# Side-chain replacements in a nanobody designed against ribosomal protein uL18

Target, large ribosomal subunit protein uL18 of Dictyoglomus turgidum: MIIKRSRKELRRIRHLRIRKKITGTPERPRLAVYKSLRYIYAQIIDDTKGHTLVAASSLEKELRSQLKSTKNIEAAKLVGEVIAKRALEKGIKRVVFDRGGFLYHGKVKALADSARAAGLEF

Starting binder, a 118-residue nanobody: QVQLQESGGGLVQAGGSLRLSCAASGTISSSNTMGWYRQAPGKEREFVATIFSSGLLAYADSVKGRFTISRDNAKNTVYLQMNSLKPEDTAVYYCAVFIMSDDPASYWGQGTQVTVSS

Backbone model:
């Protein structure tokens, strides 16, 4: 029997594997990334309470107005900078990065590098 | 390498003002994020204010409306104007710069003491 899984299903399986190794705590919450066809998302999550501490997305009016595209490298850099800004304003200085089952390159890497360059430690 | 030198700290009464300066030397550009952090005795270092490479600003909730960060790109200098100072603002204030690269790095100054008396 040959089972063919979609690219979305394979990413979900990789993400579940990542989640076994990565857990956000109040002291070092989880910076999770997701990208859809049109938008880029970031969340910082306290997994011990199962809720999001801060979030940022290229869907937001304030970020969208600064962008020519909501899904390119520039959008990823802006989302990374803004999630870092919001994290710092809430006293969050250290995170653990969760690449969401995506490869660490392109937009995902740009978001992470931008968040680091904005002062988040991970 | 990057060297950071803070200045402008001192003793001030509650309600007073101070202006901190941080001059950066070495290989740094105006596109780098620069910021201020502080550490009170017995506490962890905490975020105060940042000016991002994009020009966006961030402030800790405890200093919003009282502190203003600014940058002079020609001098590679970041400033922190601190108004309406409170005793709880007493700390060593550190300047930091964060380098955008494939191997991100941060550089920190030696700190300047700010003491706010009641």
């Amino acid at each position: 029997m040959i089972i063919k899984r979609s690219r979305k299903e394979l990413r979900r399986i990789r993400h579940l594997r990542i989640r076994k190794k990565i857990t956000g705590t109040p002291e070092r919450p989880r910076l999770a990334v997701y990208k859809s066809l049109r938008y880029i998302y970031a969340q910082i999550i306290d997994d011990t309470k199962g809720h999001t501490l801060v979030a940022a997305s290229s869907l937001e009016k304030e970020l969208r107005s600064q962008l020519k595209s909501t899904k390119n490298i520039e959008a990823a850099k802006l989302v990374g900078e803004v999630i870092a800004k919001r994290a710092l304003e809430k006293g969050i200085k250290r995170v653990v990065f969760d690449r969401g089952g995506f490869l660490y390159h392109g937009k995902v890497k740009a978001l992470a590098d931008s968040a680091r360059a904005a002062g988040l430690e991970f | 390498q990057v060297q950071l030198q803070e200045s402008g700290g001192g003793l001030v009464q509650a309600g007073g003002s101070l202006r901190l300066s941080c001059a950066a030397s070495g290989t740094i550009s105006s596109s780098n994020t620069m910021g201020w952090y502080r550490q009170a005795p017995g506490k962890e270092r905490e975020f105060v204010a940042t000016i991002f490479s994009s020009g966006l600003l961030a402030y800790a909730d405890s200093v919003k409306g009282r502190f203003t960060i600014s940058r002079d790109n020609a001098k590679n200098t970041v400033y922190l104007q601190m108004n309406s100072l409170k005793p709880e603002d007493t700390a060593v204030y550190y300047c930091a710069v964060f380098i955008m690269s494939d191997d991100p790095a941060s550089y920190w100054g030696q700190g300047t003491q700010v003491t706010v008396s009641s």

The site is mainly helical, comprising target residues from Lys77 to Glu89 and from Lys109 to Ala118, together with loop residues Lys93, Arg94 and Gly119. The binder's CDR2 loop lies chiefly against the first stretch, CDR1 and CDR3 meet the second, and its framework reaches target Leu88 and Lys93. Numbering is sequential along each chain and follows no antibody scheme. All structures and binding effects are computed and await experimental confirmation.

Each design makes one replacement in the incumbent, the best binder so far.

## Ser53Asp

Predicted affinity after Ser53Asp is greatly reduced. In the incumbent, Ser53 of CDR2 hydrogen-bonds to target Glu81, whereas the variant cannot be placed reliably on the target. Repulsion between neighbouring carboxylates is a likely cause.

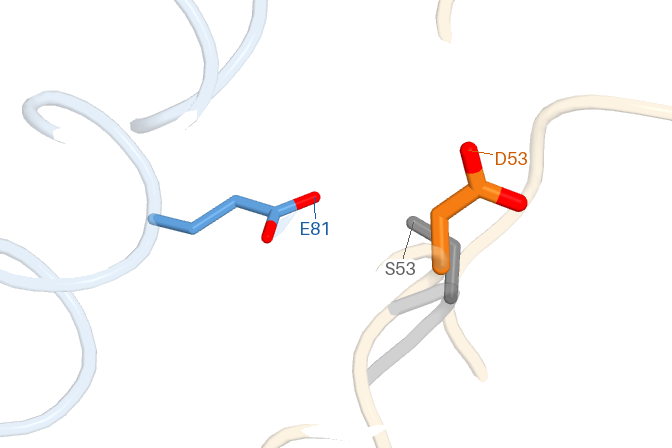
Ser53Asp beside target Glu81, with the old side chain in gray, the new one in orange and the target in blue. These views use one predicted model apiece and draw its polar contacts as dashes; the text goes by what most predictions agree on, which may be fewer bonds.

## Ser54Tyr

As far as modelled binding goes, Ser54Tyr is strongly detrimental. Ser54 of CDR2 also hydrogen-bonds to target Glu81, and no dependable complex emerges with tyrosine. Its ring probably carries the hydroxyl too far out to preserve that bond.

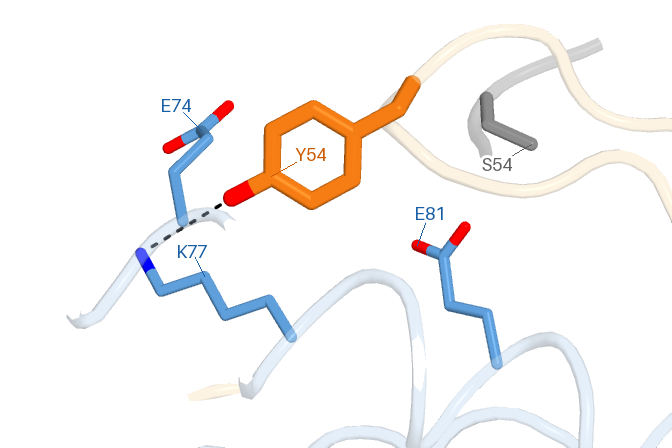
Ser54Tyr with target Glu74, Lys77 and Glu81.

## Leu56Gly

In the Leu56Gly variant, computed recognition of the target is far poorer than in the incumbent. Leu56 of CDR2 only grazes target Glu81 and Val82, so its contacts hardly explain why the binding mode becomes uncertain. Glycine may make the loop too flexible.

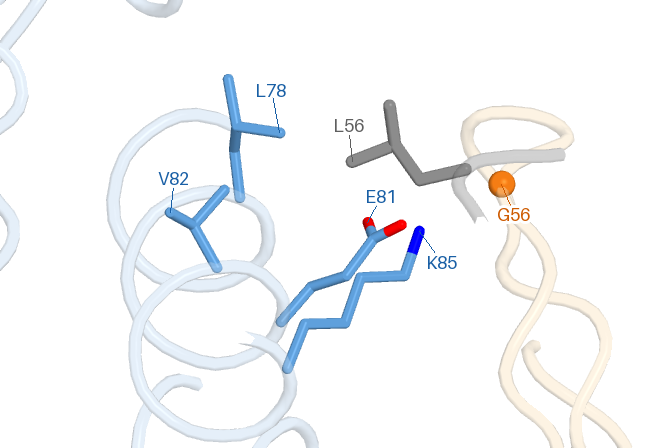
Leu56Gly with target Leu78, Glu81, Val82 and Lys85.

## Leu57Ile

When introduced into this binder, Leu57Ile is predicted to impair binding severely. Leu57 of CDR2 hydrogen-bonds through its backbone to target Lys85, while the variant has no well-defined placement. Isoleucine branches nearer the main chain and may disturb the geometry of that bond.

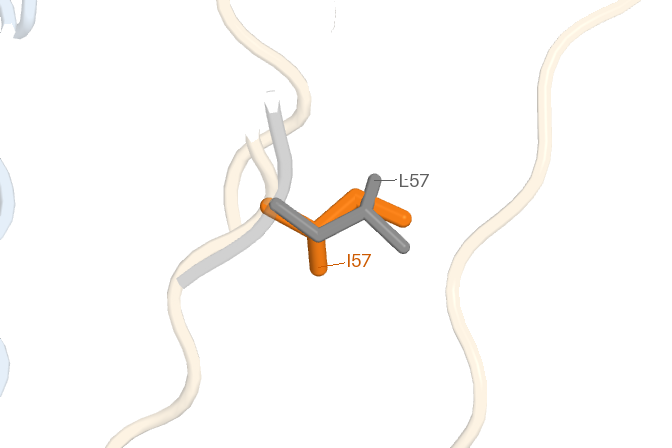
Leu57Ile, with no target residue near enough to draw.

## Phe98Leu

Expected affinity falls sharply after Phe98Leu. Phe98 of CDR3 rests against target Ala117 and Gly119, and leucine leaves the complex unresolved. Such small residues offer a shallow surface, which a flat ring plausibly covers better than a branched chain.

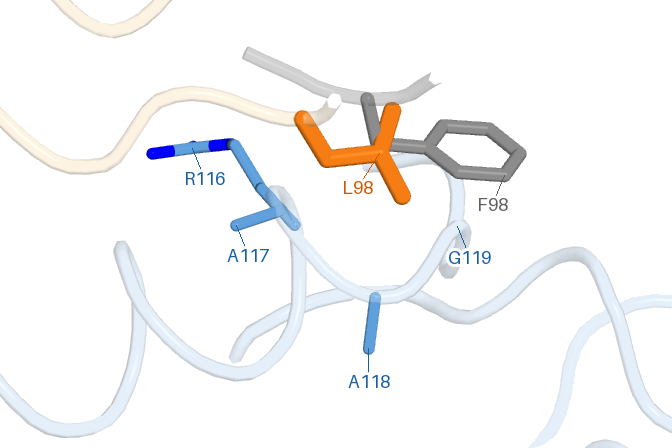
Phe98Leu with target Arg116, Ala117, Ala118 and Gly119.

## Ser101Leu

For predicted binding, Ser101Leu is detrimental. Ser101 of CDR3 makes only marginal contact with target Asp113, and the variant cannot be positioned with confidence. The contacts give no clear reason, although the loop may prefer a small residue here.

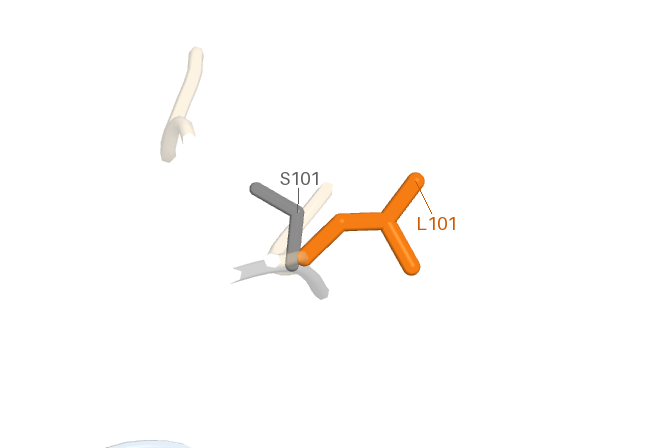
Ser101Leu, with no target residue within drawing range.

## Thr33Gln

The Thr33Gln variant is modelled to recognize the target far less well than the incumbent. Thr33 of CDR1 hydrogen-bonds to the backbone of target Ala117 and lies against Ala118. Glutamine yields no reliable arrangement, perhaps because it is too long for so close an approach.

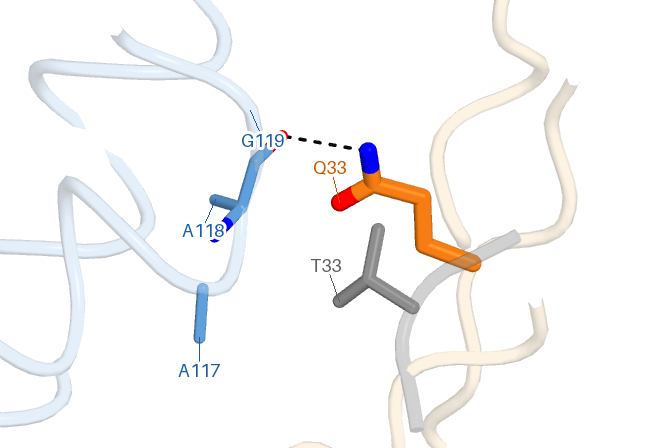
Thr33Gln with target Ala117, Ala118 and Gly119.

## Phe52Tyr

Introducing Phe52Tyr greatly impairs computed binding. Phe52 of CDR2 nestles among target Glu81, Lys85 and Ala118, but the variant's position is uncertain. The added hydroxyl may lack room or a polar partner in this packed spot.

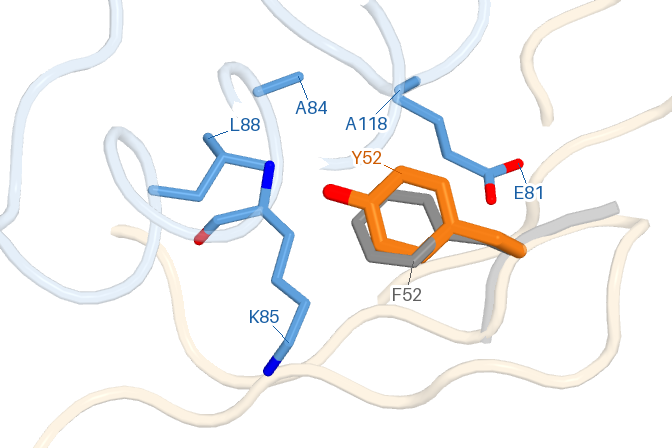
Phe52Tyr overlaid on the earlier design's pose, with target Glu81, Ala84, Lys85, Leu88 and Ala118.

## Met100Tyr

Predicted affinity after Met100Tyr is greatly improved. Met100 of CDR3 lies against target Asp113, Ser114 and Ala117; tyrosine keeps these contacts and also reaches target Lys77. Its broad, rigid ring probably helps by spanning both helical stretches. This design becomes the incumbent.

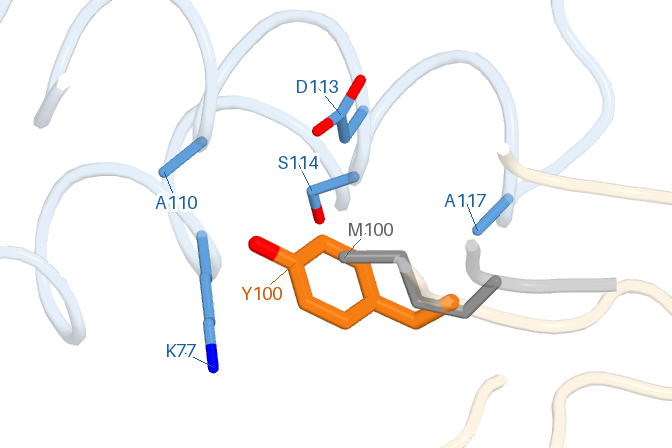
Met100Tyr with target Lys77, Ala110, Asp113, Ser114 and Ala117.

## Ser53Arg

As far as modelled binding goes, Ser53Arg is beneficial. The serine's hydrogen bond to target Glu81 gives way to one from the Arg53 backbone, and binder Ser54 gains a backbone bond to the same glutamate. The loop may settle more closely around the carboxylate, and positive charge may help, although no salt bridge appears. Arg53 is carried forward with Tyr100.

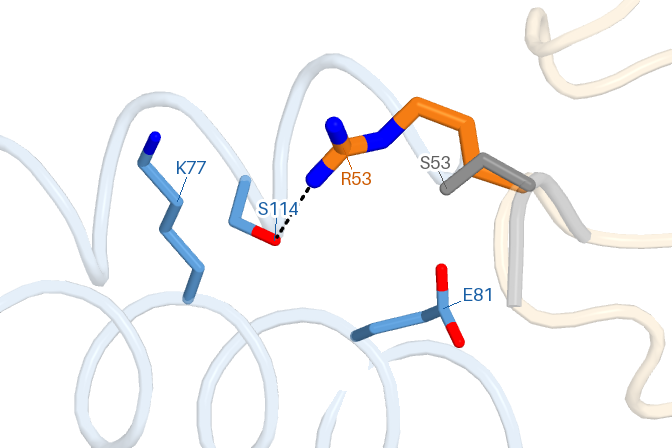
Ser53Arg with target Lys77, Glu81 and Ser114.

## Arg53Tyr

In the Arg53Tyr variant, predicted recognition is far poorer than in the incumbent. The backbone bond to target Glu81 disappears, and tyrosine merely brushes Lys77, Glu81 and Ser114. Binder Thr33 and Pro104 also lose their packing against target Ala118 and Arg116, respectively, suggesting that the ring shifts the wider interface.

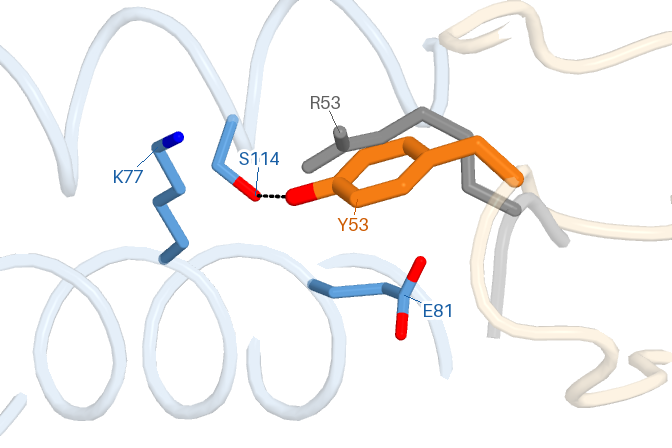
Arg53Tyr with target Lys77, Glu81 and Ser114.

## Phe52Arg

When introduced into the incumbent, Phe52Arg is expected to impair binding severely. Phe52 now contacts target Leu88 as well as Glu81, Lys85 and Ala118, and arginine gives no trustworthy complex. It probably sacrifices nonpolar packing while bringing positive charge close to Lys85.

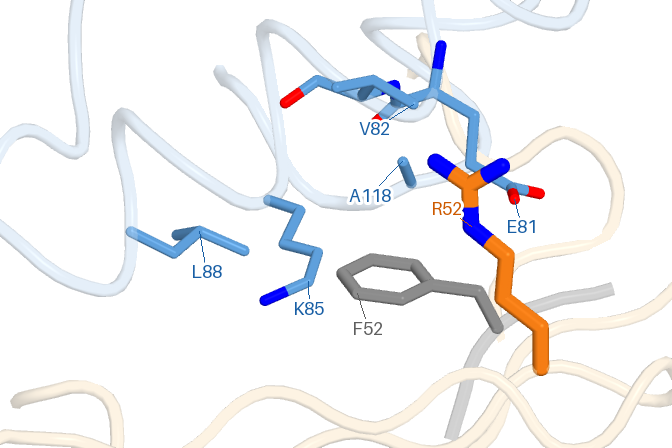
Phe52Arg overlaid on the earlier design's pose, with target Glu81, Val82, Lys85, Leu88 and Ala118.

## Ser101Asp

Computed affinity drops steeply after Ser101Asp. Like serine, aspartate scarcely meets target Asp113. Elsewhere, binder Arg53 loses its backbone bond to target Glu81, binder Pro104 leaves target Arg116, and binder Asp102 no longer lies near the like-charged Asp113. The extra negative charge may push CDR3 away from that aspartate, at a cost to other contacts.

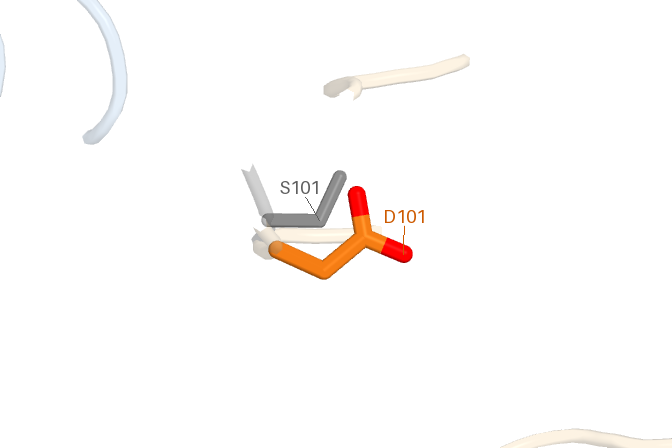
Ser101Asp, with no target residue close enough to show.

## Ile99Val

For predicted binding, Ile99Val is essentially neutral. Either side chain at this CDR3 position only skims target Ala117, so the missing methyl group seems to contribute little. The incumbent keeps Ile99.

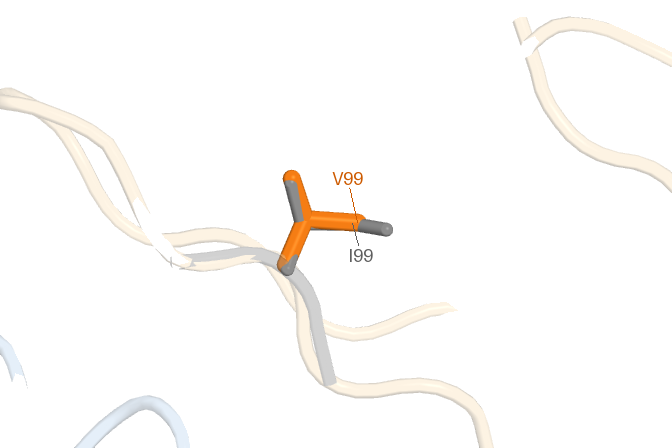
Ile99Val, with no target residue near enough to draw.

## Phe98His

In the Phe98His variant, modelled recognition is about equal to that of the incumbent. Histidine covers target Ala117 and Gly119 as phenylalanine does. Taken with the leucine design, made in an earlier background, this suggests that a flat ring matters more than hydrophobicity. Phe98 is retained.

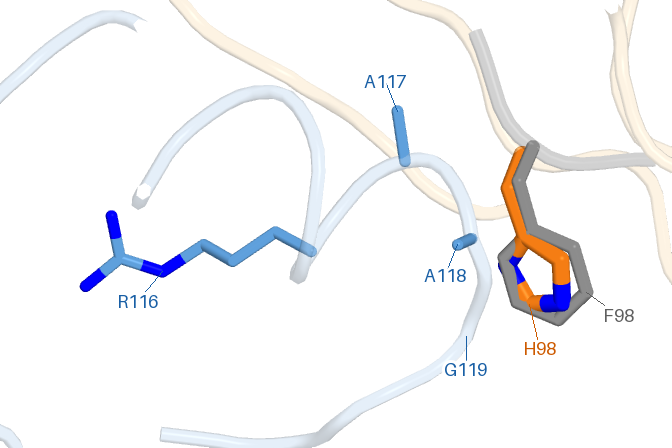
Phe98His with target Arg116, Ala117, Ala118 and Gly119.

## Pro104Glu

Introducing Pro104Glu strongly impairs predicted binding. Pro104 of CDR3 sits against target Asp113 and Arg116, whereas the variant finds no convincing orientation. Glutamate could in principle pair with Arg116, but a looser loop and repulsion from Asp113 may outweigh that.

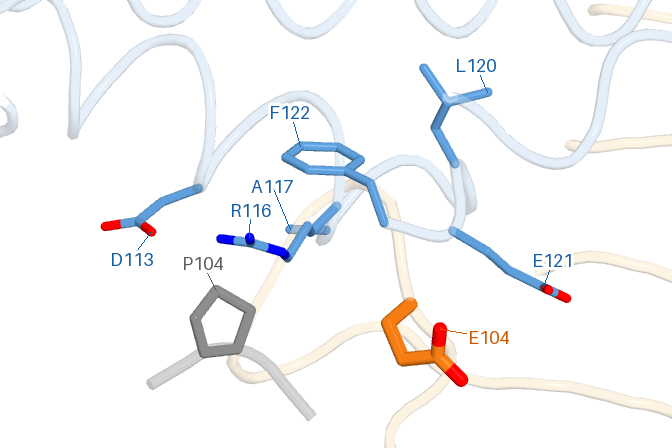
Pro104Glu overlaid on the earlier design's pose, with target Asp113, Arg116, Ala117, Leu120, Glu121 and Phe122.

## Ser53Arg with Met100Tyr

The best design overall carries Ser53Arg and Met100Tyr. Its interface is modelled with confidence, and it is predicted to bind far better than the starting nanobody.

Final sequence: QVQLQESGGGLVQAGGSLRLSCAASGTISSSNTMGWYRQAPGKEREFVATIFRSGLLAYADSVKGRFTISRDNAKNTVYLQMNSLKPEDTAVYYCAVFIYSDDPASYWGQGTQVTVSS

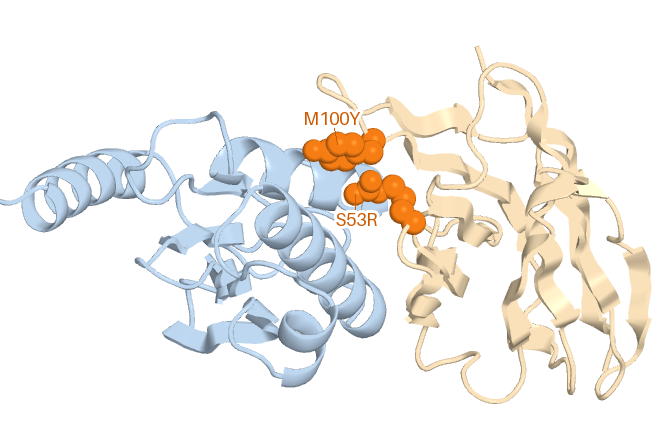
The final complex, with the target in pale blue, the binder in pale orange and the Ser53Arg and Met100Tyr side chains as orange spheres.

The predictions favor aromatic side chains on the target's helical face: phenylalanine at binder position 52 against Lys85, Leu88 and Ala118; phenylalanine or histidine at 98 over Ala117 and Gly119; and tyrosine at 100, reaching from Ala117 to Lys77. Around target Glu81, they favor hydrogen bonds from binder Ser54 and position 53, where arginine outperforms serine. Binder Thr33, Leu56, Leu57, Ser101 and Pro104 are each preferred to the alternatives tried, while position 99 accepts valine. Framework Glu44, which forms salt bridges with target Lys93 and Arg94, and Phe47, against target Leu88, also take part but remain untested.

The predictions argue against adding acidic side chains near target Glu81 or Asp113, placing tyrosine at binder position 53 or 54, adding polar groups at 52, or enlarging residue 33 or 101. They also disfavor glycine at 56, isoleucine at 57 and loss of the ring at 98.